Nanobody design against TsaE from Abyssicoccus albus

TsaE is a bacterial protein involved in making threonylcarbamoyladenosine, a tRNA modification.

Target sequence: MILSRICTIDEVDQVIKDFLPYIKEGTLIQLTGDLGSGKTYFVQRLAKFLNINGPIKSPTFTIVKSYPFKLNDFQGVLHHMDAYRLEDSDDFALFEDVFNNENGISIVEWPIFVKDEIDQSSLSTIHVKINYTDDMDERQYIIE

Starting nanobody: EVQLVESGGGLVQAGGSLRLSCVASGITLINRGLAWYRQPPGNERDWVATIAGERTKYADSVKGRFTVSRDNAKNTLYLQMNSLEPEDTATYYCWDDLDNIWGQGTLVTVSS

This is the structural model for those sequences.
């Protein structure tokens, strides 16, 4: 357990600041949450802390979007994958870099559809879960 | 308290059918990634089927014979198993991706 916190959208940046020290080269973040829970917003805010400029969009239809980054001496590529539309017919070699990103960070939305690839990966995994609460303006973040 | 409870297992002859149910309490199953796994006697737990949103995915060994579905009104995940074979004998578990919660399992025995 890295953290468990209930926060508003305005407090997500503090969650990310507290989370950043646990991210190293070769980290794969499994990002789990219901539709509309804020997964892409989390990625947008994390990308800002990695000094990635420009729009971060959900890669739901493109499957993967990649962004070079530099944070002090830590530089590499952020691979942002959304596995929701990944089909058996897709050329999987195009996505293997997500699971072999030893010098950067990978983030996978809908990790349930690529569970085998994650389990076979040598990357260090972190699981970010975004749950609804009884309050519509709040989310529960569980990072482990 | 969050629980997943499987039911519908039993003894069935080869070629038969069963429908397994997984009833959730303490969480809602809508918009969650959910899966069925099975553990044959003396073996590791194997993935069977996944449902998330409108998408389903199946292990090759069960494609065309098993159908996963969800009834959001009943907060229940189903596995329809047709054309059962003795190799399908296992304890079947439902699993919730978001909270990493397993049910206690329901035993399916397929006799020849």

The site spans a helical patch (P111, I112, F113, K115) beside W110, a strand surface (Q30, T32, H127, K129, N131), and the loops G33 to L35 and A83 to D88. The structures and binding effects described here may be plausible, but all are computed, not measured. Numbering is sequential along each chain and follows no antibody scheme. Each variant is built on and compared with the template, the best design so far.

G53→L + L98→N outperforms the starting nanobody in silico. In CDR2, the glycine hardly reaches target Y84, whereas leucine rests against both Y84 and W110, a natural pairing of aliphatic and aromatic groups. In CDR3, residue 98 stays against target T32, leaves N131, and moves its backbone hydrogen bond from K129 to T32. Either change could be responsible, and both enter the template.

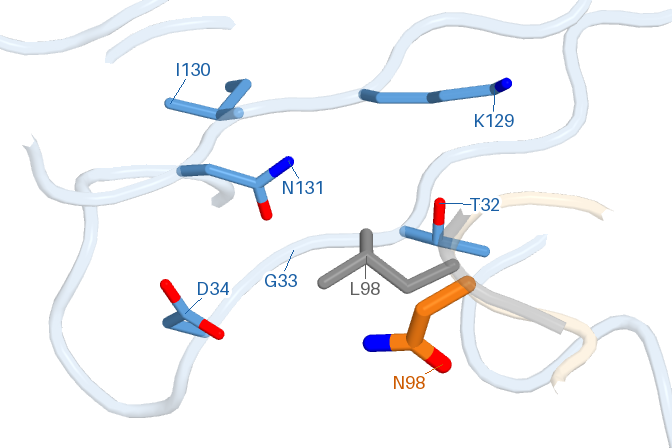
L98→N near target T32, K129 and N131, with the old side chain gray, the new one orange and target residues blue. These views use one predicted model apiece and draw its polar contacts as dashes; the text counts only contacts that most of the models share.

R32→P is level with the template by the score. The CDR1 arginine only grazes target D34 and W110, while proline sits against G33 and W110. Binder D99 gains a salt bridge to target K129, but other hydrogen bonds go and binder D60 nears the like-charged target D88. Gains and losses may cancel, and arginine stays.

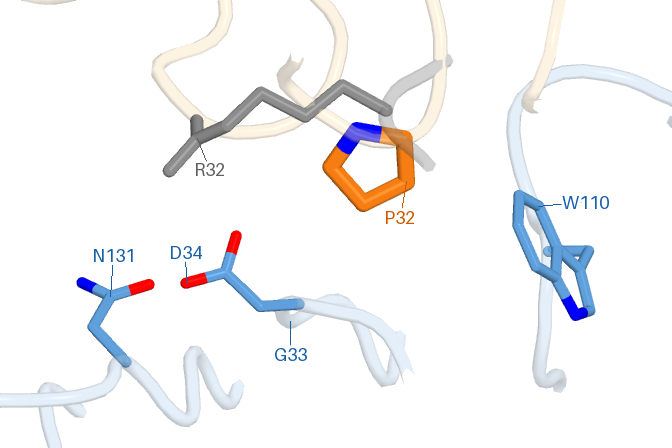
R32→P beside target G33, D34 and W110.

N31→F + A35→G + L53→N + E54→R underperforms badly in silico. No reliable binding arrangement emerges, so its contacts are unknown. In the template, binder N31 touches target L35, A35 is barely in reach of I112, L53 covers Y84 and W110, and the E54 backbone bonds to Y84. Putting a polar group against those rings may hurt, but no single change can be blamed.

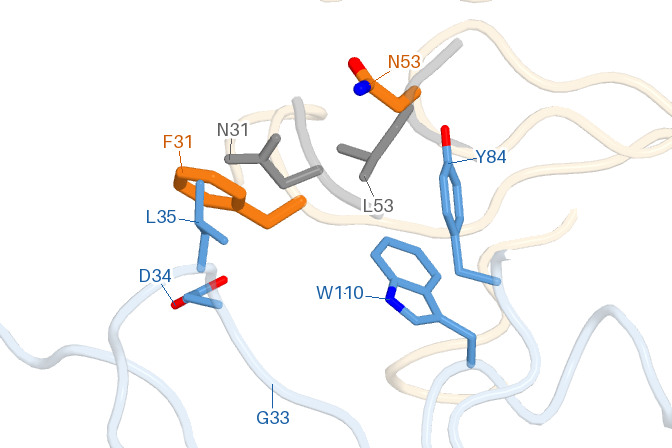
N31→F and L53→N near target L35, Y84 and W110, with the variant laid onto the earlier design's pose.

W95→F is far superior by the score. The CDR3 tryptophan lies against target I112 and K115, and the smaller phenylalanine keeps only I112. Meanwhile binder A35 closes on I112, and salt bridges form from binder R55 to target E87 and binder D97 to target K115. The smaller ring may let these neighbours settle better, and it is carried forward.

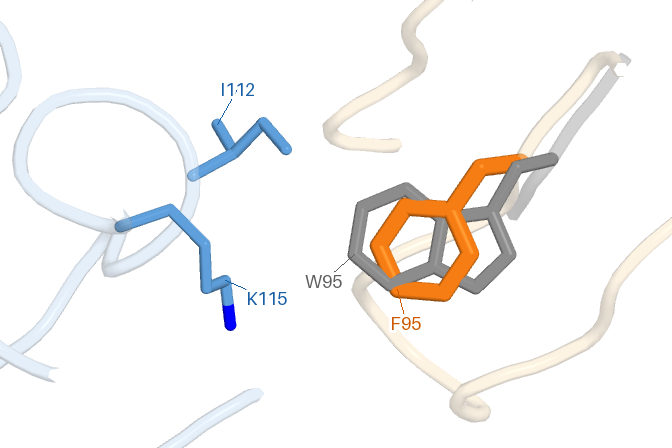
W95→F beside target I112 and K115.

L34→W + T50→V underperforms by a wide margin in silico. The CDR1 leucine skims target I112, and tryptophan finds no stable partner on the target. In CDR2, valine touches target I112 and F113 just as threonine does, while binder R55 loses its bridge to E87. The bulky tryptophan might disturb the nanobody's own packing, but the contacts do not explain so large a drop.

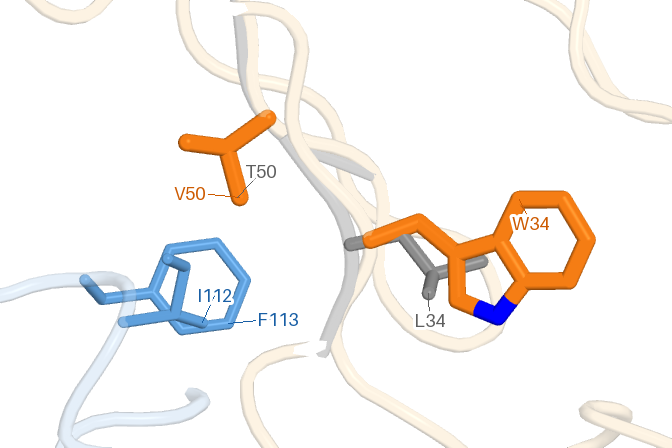
T50→V and L34→W near target I112 and F113.

D97→F outperforms the template in silico. The CDR3 aspartate has a salt bridge to target K115 and a hydrogen bond to the I112 backbone. Phenylalanine gives up both and spreads over target T32, P111, I112 and K115, while binder N98 and D99 engage K129. This largely nonpolar patch appears to reward a ring more than a charge, and F97 joins the template.

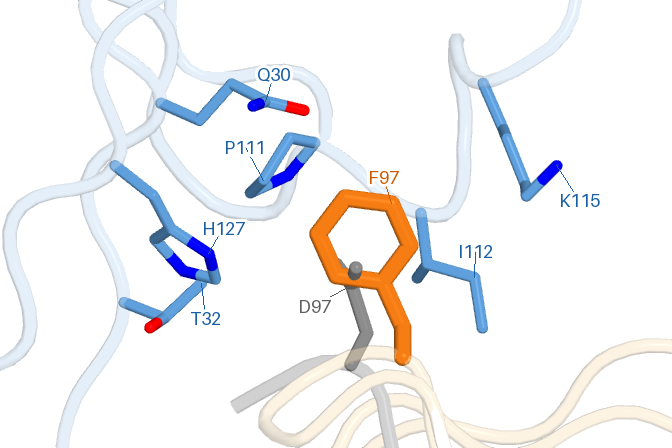
D97→F among target T32, P111, I112 and K115.

G33→T + A52→G + Y58→R + N98→E is far inferior by the score. The complex cannot be modelled with confidence. In the template, binder G33 and Y58 are marginal to target I112 and D88, respectively, whereas A52 sits on W110 and F113, and N98 on T32 with a backbone bond to K129. Losing alanine's methyl group or burying a charge at 98 could be costly, but neither is tested alone.

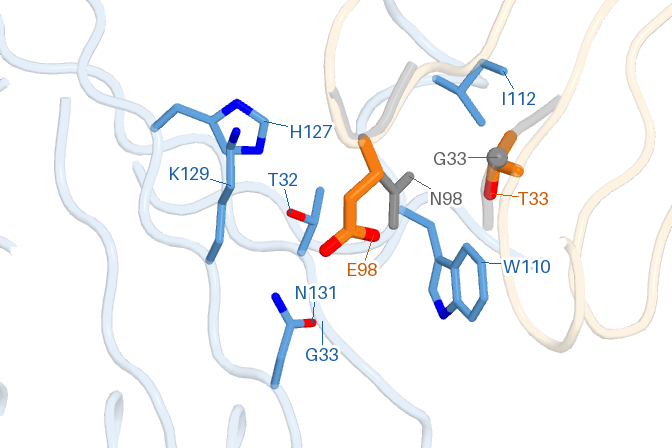
N98→E and G33→T near target T32, I112 and K129, with the variant laid onto the earlier design's pose.

R32→V + L34→M + F95→W + D99→E is superior by the score. Valine fits against target T32 and G33, where arginine has no lasting contact. Methionine stays as peripheral as leucine, tryptophan spans target I112 and K115, and glutamate preserves the bridge to K129. Binder N98 also gains hydrogen bonds to target T32 and H127. All four changes are kept, with credit unresolved. Tryptophan's return suggests that the preferred ring at 95 depends on its neighbours, or that the other changes outweigh its cost.

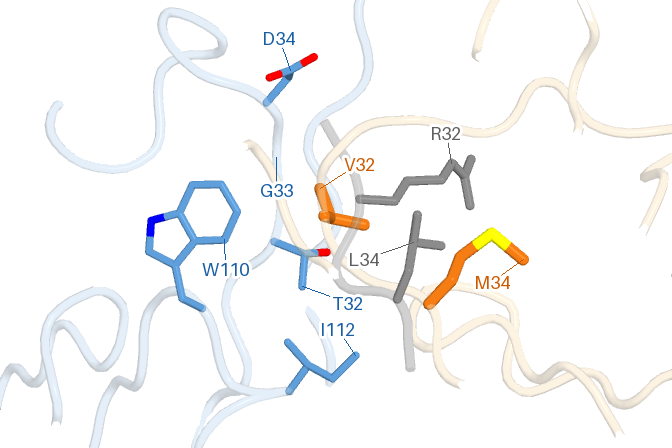
R32→V and L34→M near target T32, G33 and I112.

I30→Q + T50→S performs about the same in silico. Either CDR1 residue only brushes target N131. Serine, lacking threonine's methyl group, keeps target I112 but lets go of F113. That contact seems dispensable here, and the template stands.

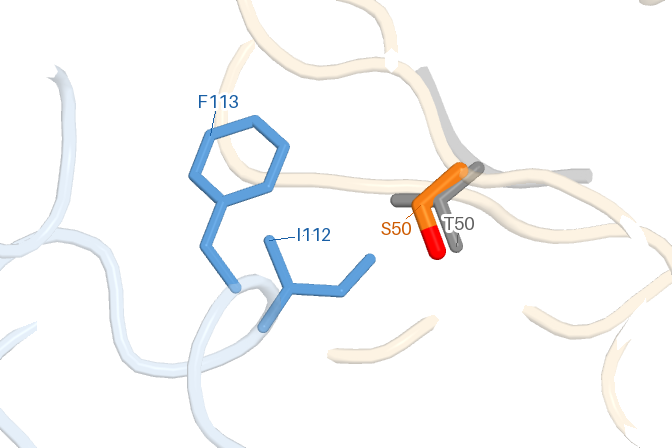
T50→S beside target I112 and F113.

With A52→H, the design is greatly inferior by the score. Histidine keeps alanine's contacts with target W110 and F113 and adds I112, yet binder V32 comes away from T32 and G33, and binder R55 loses its bridge to E87. A larger, more polar group probably fits this snug spot poorly and displaces its neighbours.

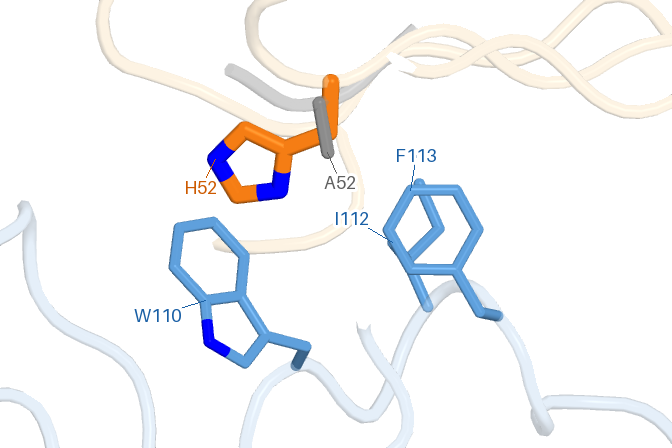
A52→H among target W110, I112 and F113.

F97→M underperforms in silico. The ring now covers target T32, P111, I112 and H127, but methionine reaches only P111 and I112, and binder N98 loses its hydrogen bond to H127. A flexible chain seems less able than a flat ring to span helix and strands.

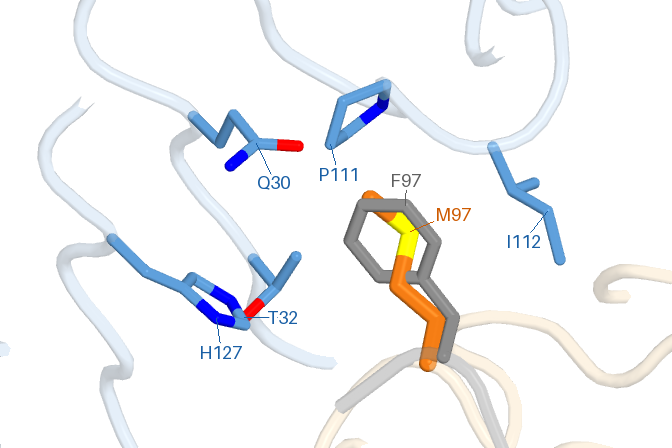
F97→M among target T32, P111, I112 and H127.

N98→L, which restores the starting residue, is inferior by the score. Leucine keeps the backbone bond and packing with target K129 but cannot make asparagine's side-chain hydrogen bonds to T32 and H127. Binder E99 also loses its bridge to K129. Since the two side chains are similar in size, polarity is the likely difference.

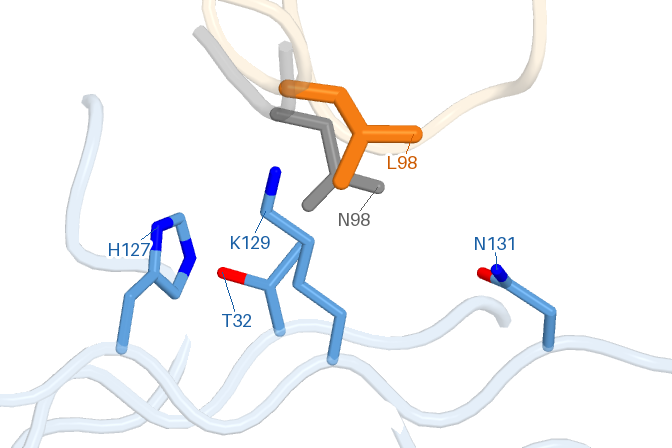
N98→L beside target T32, H127 and K129.

N31→Y + A52→I + L53→V + N98→H underperforms heavily in silico. The model settles on no trustworthy placement. The replaced residues all engage the target: N31 bonds to D34, A52 sits on W110 and F113, L53 covers L35, Y84 and W110, and N98 bonds to the strands. Crowding at 52 would echo the histidine result, though any of the changes may contribute.

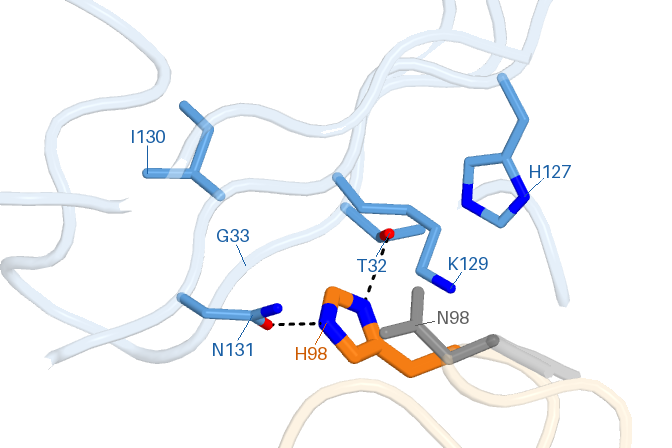
N98→H near target T32, H127 and K129.

V32→E + F97→Y + N98→W + E99→D is inferior by the score. Glutamate adds a salt bridge to target K39 and a bond to the G33 backbone, tyrosine keeps the ring contacts and bonds to Q30, and aspartate still pairs with K129. Tryptophan covers target T32, G33, K129 and N131 but lacks asparagine's bonds to T32 and H127. That loss, or the cost of stripping water from the new polar groups, may outweigh the added contacts.

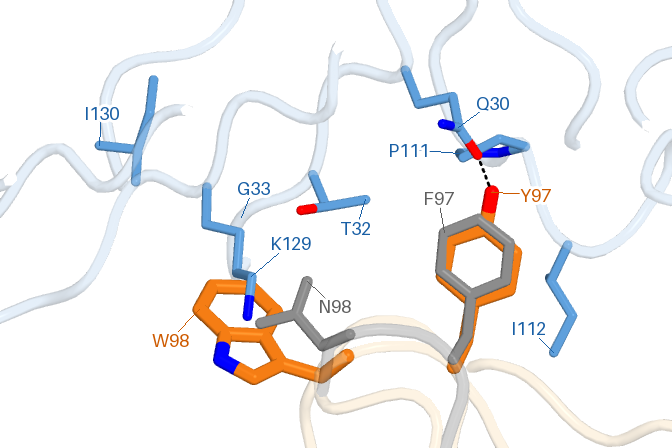
F97→Y and N98→W near target Q30, T32, I112 and K129.

V32→H underperforms the template in silico. Histidine holds no consistent contact where valine meets target T32 and G33. Binder N98 also loses its bonds to target T32 and H127, and binder R55 its bridge to E87. A compact side chain may seat the surrounding loops better.

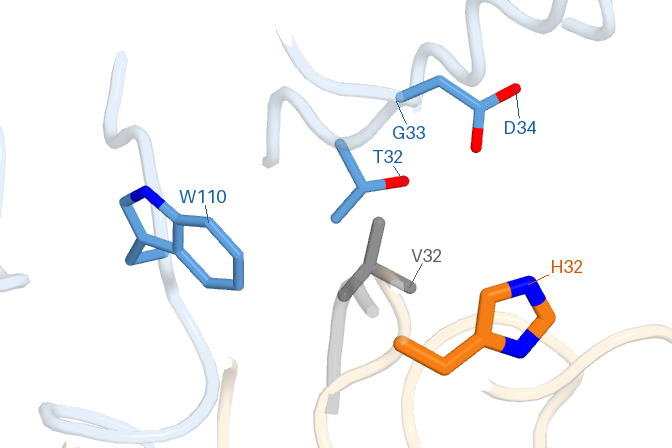
V32→H near target T32, G33 and W110.

The best design overall carries R32→V + L34→M + G53→L + D97→F + L98→N + D99→E. It far outperforms the starting nanobody in silico, with a confidently predicted interface.

Final nanobody: EVQLVESGGGLVQAGGSLRLSCVASGITLINVGMAWYRQPPGNERDWVATIALERTKYADSVKGRFTVSRDNAKNTLYLQMNSLEPEDTATYYCWDFNENIWGQGTLVTVSS

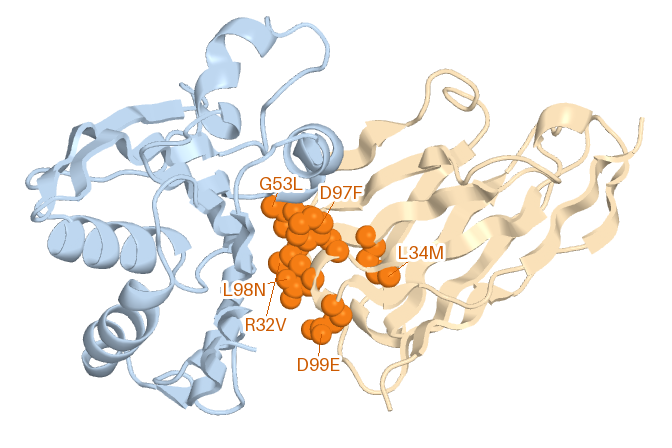
The final complex, with the target pale blue, the binder pale orange and side chains that differ from the start as orange spheres.

The predictions favor nonpolar cover for the target's helical patch, with polar partners around it. In CDR3, that means phenylalanine at 97 across target T32, P111, I112 and H127, asparagine at 98 to bond with T32 and H127, and an acid at 99 facing K129. Position 95 takes an aromatic ring near target I112 and K115. Phenylalanine wins the only direct comparison there, although the best design has tryptophan.

In CDR2, the favored pattern is a small alanine at 52 against target W110 and F113, leucine at 53 over Y84 and W110, and R55 reaching Y84 and E87. In CDR1, it is a compact valine at 32, with N31 bonding to target D34. Support for L53 and the acid at 99 is indirect, and R55 is never varied.

The predictions argue against bulk at 52, histidine at 32, methionine or aspartate at 97, and leucine at 98. Extra contacts are no guarantee of improvement, particularly when existing hydrogen bonds and salt bridges are lost to make them.